Mutational analysis of a nanobody designed against a Bacteroidales 4Fe-4S ferredoxin-type domain-containing protein

The target is a 4Fe-4S ferredoxin-type domain-containing protein from Bacteroidales, or possibly one domain of it: MQRMNRRQWLGRVGGIAFGSMAFTSCGTRPEALAEVENVSPRVADAYEPISQIDCVACDNCMPCPYGINIPDNLIFVDQARYRGYLPGELDDQDFKSKADIFFDRFCNSIPDPQQAQHCINCGQCLPMCPDHIDIPRRMAQITALTDLVRNLRCLEK

The starting nanobody, numbered sequentially rather than by an antibody scheme, is: EVQLLESGGGLVQPGGSLRLSCAASGRASRPIGIAWFRQAPGKERELVSEINFLGSTNYADSVKGRFTISRDNSKNTLYLQMNSLKPEDTAVYYCNALLIPRGRIGEYWGQGTLVTVSS

Structure prediction before any mutation:
Amino acid sequence: MQRMNRRQWLGRVGGIAFGSMAFTSCGTRPEALAEVENVSPRVADAYEPISQIDCVACDNCMPCPYGINIPDNLIFVDQARYRGYLPGELDDQDFKSKADIFFDRFCNSIPDPQQAQHCINCGQCLPMCPDHIDIPRRMAQITALTDLVRNLRCLEK
Amino acid sequence: EVQLLESGGGLVQPGGSLRLSCAASGRASRPIGIAWFRQAPGKERELVSEINFLGSTNYADSVKGRFTISRDNSKNTLYLQMNSLKPEDTAVYYCNALLIPRGRIGEYWGQGTLVTVSS
């Protein structure tokens, strides 16, 4: 644990203040990324490689009451795979570079209010998808990847 | 079936310009990613430029500032404006698209158009 002082630590009120700030935006790219081995166990355990999704943008699941543009998030993943910047396993030599590129392009392409991280797993979209995509699970997968990159960008603090 | 057809290749002097076109035919959904690739003799195929479904563009470093990718949605046509051409740009140029014609994403390639930059 980093030696901290000040009211931020002593207060430990809200306990999640650091986490909340980590989820509010895509952030600016730091000069260097942390090592994958130094990502918190919670963030690392949540991450899994994202398999082919095959959303066809029929919009039957839209609108999401939480503002998520469901087709845009799902299609972004599949196109990232074809263009070679969707990361795979954590121990892949190119994981860190692919993940950082994914994060930058995701954030520059999809406005923050429409991003997967706002999913609360309410399940309202599930019966609407004709292809039976497990949309809440896919939103969680995308969110875990973007949280991992946020961790990589902030770990040096 | 989706087919991509490139045109606009040819012989041009160094410093010249060409505009490549790629027309999609067949029953195609709206593209979710469109790109130009090229392959020079004896080299691997490389990405030149792309537009993703949200309108973001990317360029290879070797062509930035000289090449411009664009599309005309009314004509379902992708363009590559190539200015200040160099002998190193000599290659077969391929149109590439990511489409959803049969309920899943697929990658499609044109046959290619030859660009030769030589005096």

All structures and outcomes described here are computed predictions, and none has been measured.

The first variant is G33R+S56T. In the nanobody, G33 of CDR1 only grazes target R83, and S56 of CDR2 lies at the edge of target N108 and S109. Predicted binding is much weaker, and no reliable complex emerges. An arginine beside R83 could bring both crowding and charge repulsion, although the two mutations are not separated.

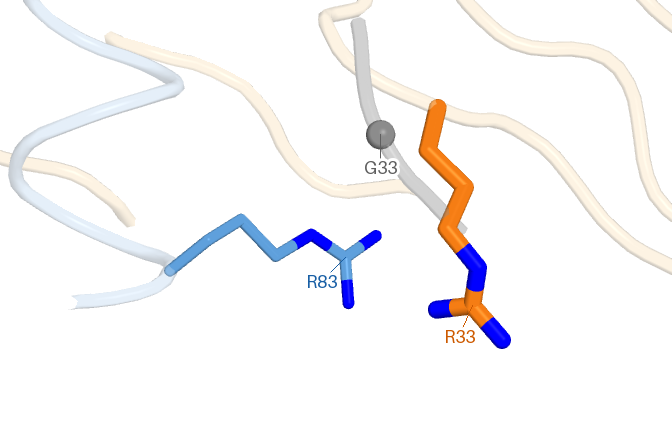
G33R beside target R83, with the old side chain in gray, the new one in orange and target residues in blue. Each close-up shows one of several predicted models, with close polar atoms joined by dashes; the text follows the consensus of the predictions, so the two can differ.

L98Y+I105R alters CDR3, where L98 rests against target Q79, Y82 and R83, and I105 against target D78 and Y82. The variant has weaker predicted binding and an uncertain pose. Both replacements are larger and more polar, and either may fit poorly around Y82.

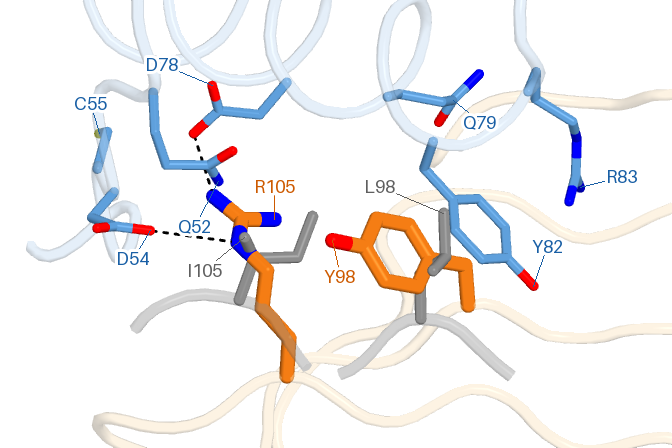
L98Y+I105R with target D78, Q79, Y82 and R83.

G33A+L98I makes subtler changes to two residues that border target R83. Binding is predicted to be far weaker, again without a dependable pose. An added methyl group at 33 or a shifted branch at 98 may be enough to disturb a close fit.

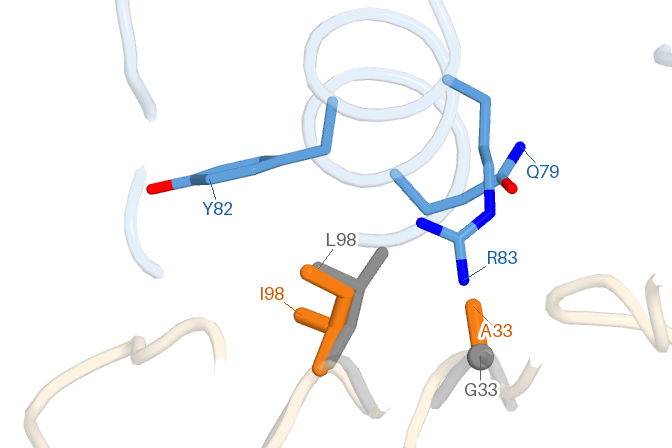
G33A+L98I laid onto the parent's pose, with target Q79, Y82 and R83.

In I32L+F53W, the original I32 contacts target I75, while F53 of CDR2 lies across target D72, I75, F76 and Q79. Predicted binding is stronger, and this variant becomes the parent sequence. L32 still meets I75. W53 packs against A57, D72 and I75, hydrogen bonds to D72 and makes a backbone hydrogen bond with Q79. Nanobody L47 and E50 also gain contact with target Y85. Tryptophan plausibly suits this mixed surface by combining a broad ring with a hydrogen bond donor, but its contribution is not isolated.

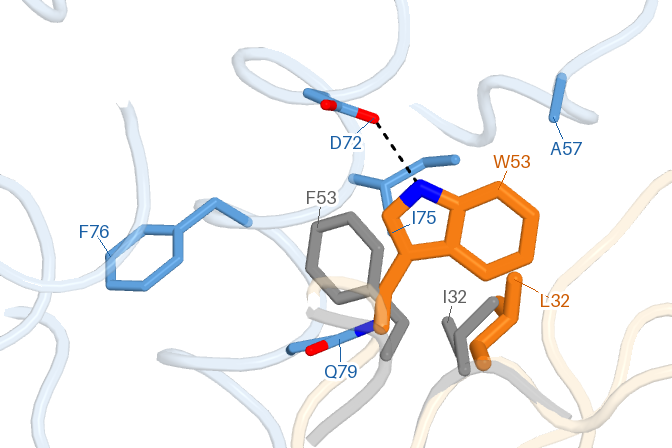
I32L+F53W with target A57, D72, I75, F76 and Q79.

R104K+I105K places adjacent lysines in CDR3. R104 has only marginal contact with target D54 and V56, whereas I105 sits against target D78 and Y82. The model predicts much weaker binding and cannot place the nanobody reliably. Nearby aspartates evidently do not guarantee a benefit from lysine, which may replace the packing of I105 poorly.

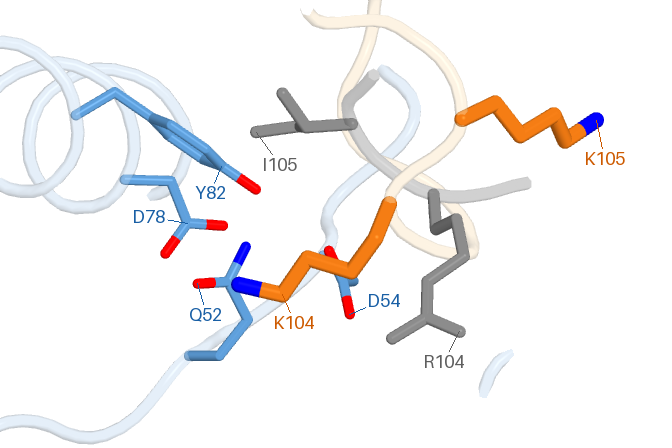
R104K+I105K laid onto the parent's pose, with target D54, D78 and Y82.

G103R adds a long side chain where the CDR3 glycine just brushes target V56. Stronger binding is predicted, so the mutation joins the parent sequence. R103 packs on V56 and forms a salt bridge with target D131, a pairing of nonpolar stem and charged tip that probably explains the gain. Elsewhere, nanobody S56 hydrogen bonds to target S109 and the I105 backbone to target D54, while the packing on Y85 and the backbone bond from W53 to Q79 are lost.

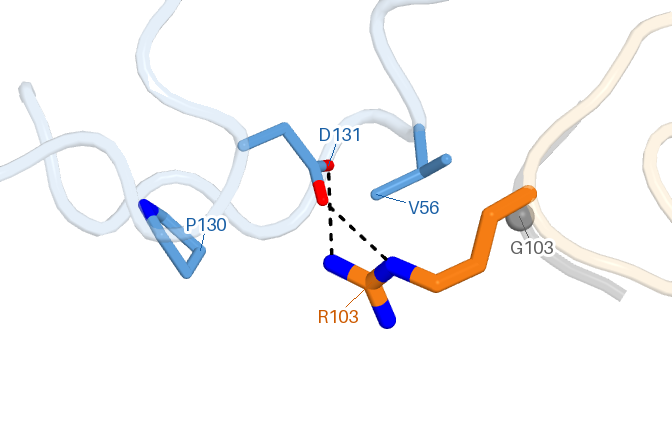
G103R with target V56, P130 and D131.

N96Q lengthens, by one methylene group, a CDR3 residue that hydrogen bonds to target R83. Predicted binding becomes markedly weaker. Q96 keeps that bond, but nanobody L47 and E50 no longer pack on R83, and W53 trades target A57 for F76. Despite a new hydrogen bond from nanobody E107 to target Y82, the longer amide seems to unsettle the fit around R83.

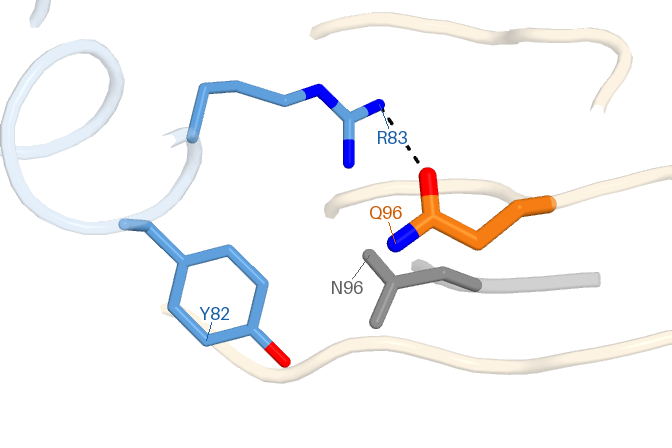
N96Q with target Y82 and R83.

L32K+I105T exchanges two hydrophobic residues for polar ones. L32 touches target I75, and I105 packs on target D78 and Y82 while its backbone bonds to target D54. This pair gives stronger predicted binding and is carried into the parent sequence. K32 retains the I75 contact, adding a salt bridge with D78 and a hydrogen bond to the backbone of target C55. T105 keeps the Y82 contact and the backbone bond, and adds a side-chain hydrogen bond to D54. Both appear to satisfy polar groups on an acidic patch while preserving useful packing, and neither can be credited alone.

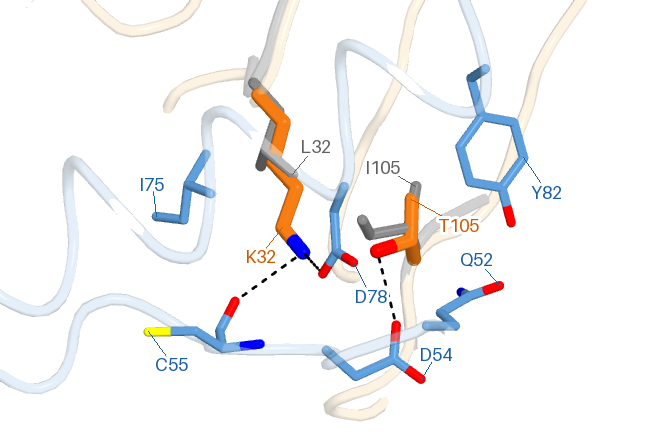
L32K+I105T with target D54, C55, I75, D78 and Y82.

G33S replaces the glycine whose backbone now hydrogen bonds to target R83. Binding is expected to be much weaker. Although serine keeps this bond and adds its own, nanobody K32 loses its links to target C55 and D78, and nanobody A35 no longer packs on R83. Together with the arginine and alanine variants, this suggests that CDR1 needs the small size or backbone freedom of glycine here.

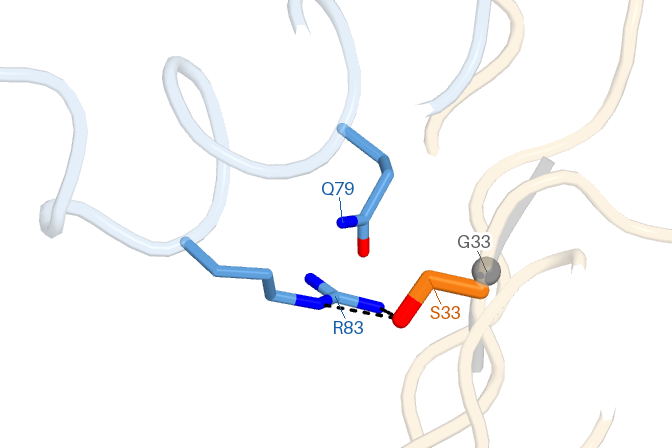
G33S with target Q79 and R83.

L54F+L98F introduces two aromatic rings. Nanobody L54 lies against target D72, S109 and I110, and L98 against target Q79, Y82 and R83. The result is far weaker predicted binding, with no trustworthy pose. Either ring may be too bulky. Tyrosine, isoleucine and phenylalanine at 98 all accompany losses, which hints at a preference for leucine's shape, though each comes with another mutation.

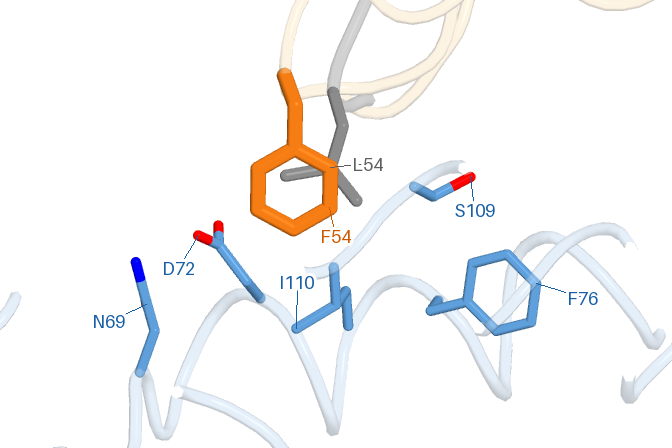
L54F with target D72, F76, S109 and I110.

K32L+N58D restores leucine in place of the lysine that engages target C55, I75 and D78, and changes N58 of CDR2, which contacts target R105. Predicted binding is considerably weaker, and the complex is poorly defined. Leucine cannot make the polar bonds of K32, but it is tolerated in earlier parents, so D58 may share responsibility.

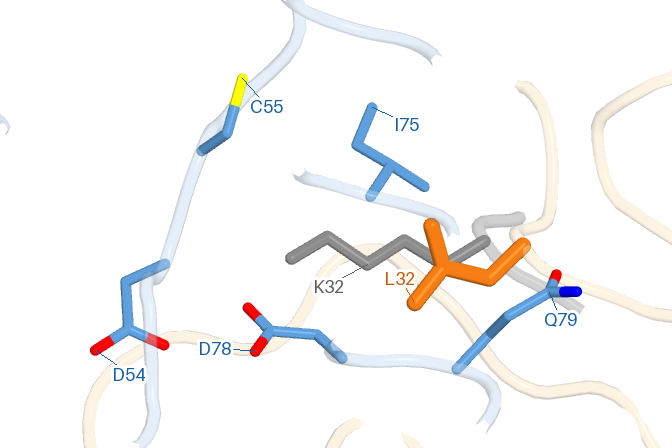
K32L with target C55, I75 and D78.

G33S+N58D combines changes at the backbone contact with target R83 and the packing contact with target R105. Here too, predicted binding is much weaker. S33 hydrogen bonds to R83, but the backbone bond disappears, as do the polar bonds of nanobody K32. D58 packs on R105 without forming a salt bridge. G33S alone causes a large loss, so the effect of D58 remains unclear.

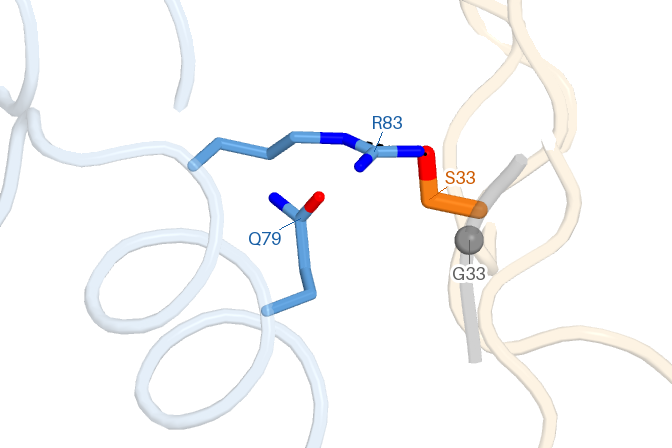
G33S with target Q79 and R83.

N96Q+T105V alters the asparagine bonded to target R83 and the threonine that engages target D54 and Y82. The model gives substantially weaker binding. Q96 still bonds to R83 and V105 still packs on Y82, but the D54 bonds vanish, along with the contacts of nanobody K32 with target C55, I75 and D78. Removing the hydroxyl may contribute, although N96Q is already costly by itself.

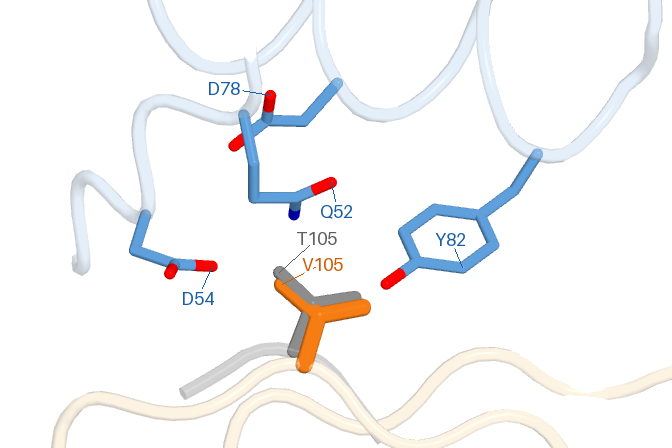
T105V with target D54, D78 and Y82.

In A35P+N58Q, the residues replaced pack on target R83 and R105, respectively. Predicted binding is far weaker, with no credible pose to inspect. Proline could distort the strand that presents A35 to R83, but the longer glutamine cannot be excluded as a cause.

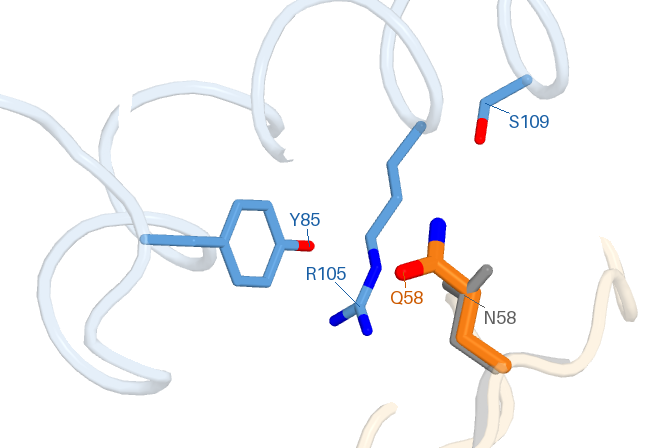
N58Q laid onto the parent's pose, with target Y85, R105 and S109.

N96L+I100L changes the hydrogen bond partner of target R83 and a CDR3 residue resting on target V56. Much weaker binding is predicted, and the placement is unreliable. Leucine at 96 cannot accept the hydrogen bond and, like glutamine, is larger than asparagine, which may matter more than the modest change at 100.

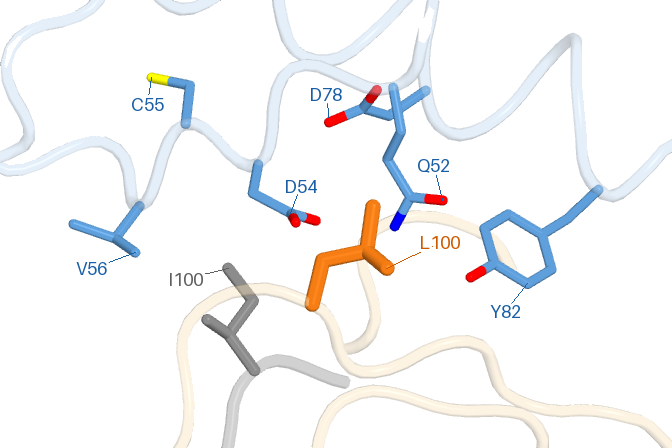
I100L laid onto the parent's pose, with target D54, V56 and Y82.

The best design carries I32K+F53W+G103R+I105T. It has a confidently modelled interface and much stronger predicted binding than the starting nanobody, and its sequence is: EVQLLESGGGLVQPGGSLRLSCAASGRASRPKGIAWFRQAPGKERELVSEINWLGSTNYADSVKGRFTISRDNSKNTLYLQMNSLKPEDTAVYYCNALLIPRRRTGEYWGQGTLVTVSS

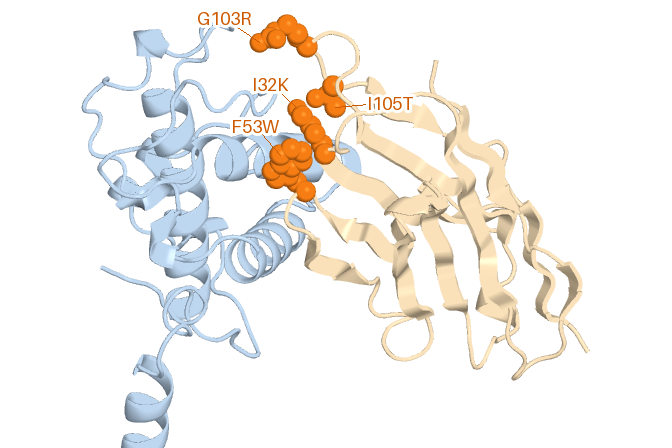
The final complex, with the target in pale blue, the nanobody in pale orange and side chains that differ from the start as orange spheres.

The predictions favor a binder that closely surrounds target R83. In the nanobody, G33 and N96 supply hydrogen bonds, A35, F37, L47 and L98 supply packing, and E50 forms salt bridges with both R83 and target R105. Glycine at 33 and the short amide at 96 have the most direct support, and retaining leucine at 98 also appears preferable.

Around this center, the predictions favor side chains that combine packing with a well-placed polar group. These are tryptophan at 53 for target D72 and I75, lysine at 32 for target I75 and D78, arginine at 103 for target V56 and D131, and threonine at 105 for target D54 and Y82. The changes to avoid are added bulk around R83 and, less certainly, proline at 35, an aromatic ring at 54 or a long basic residue at 105. Even an extra hydrogen bond can accompany weaker predicted binding when neighboring contacts are lost.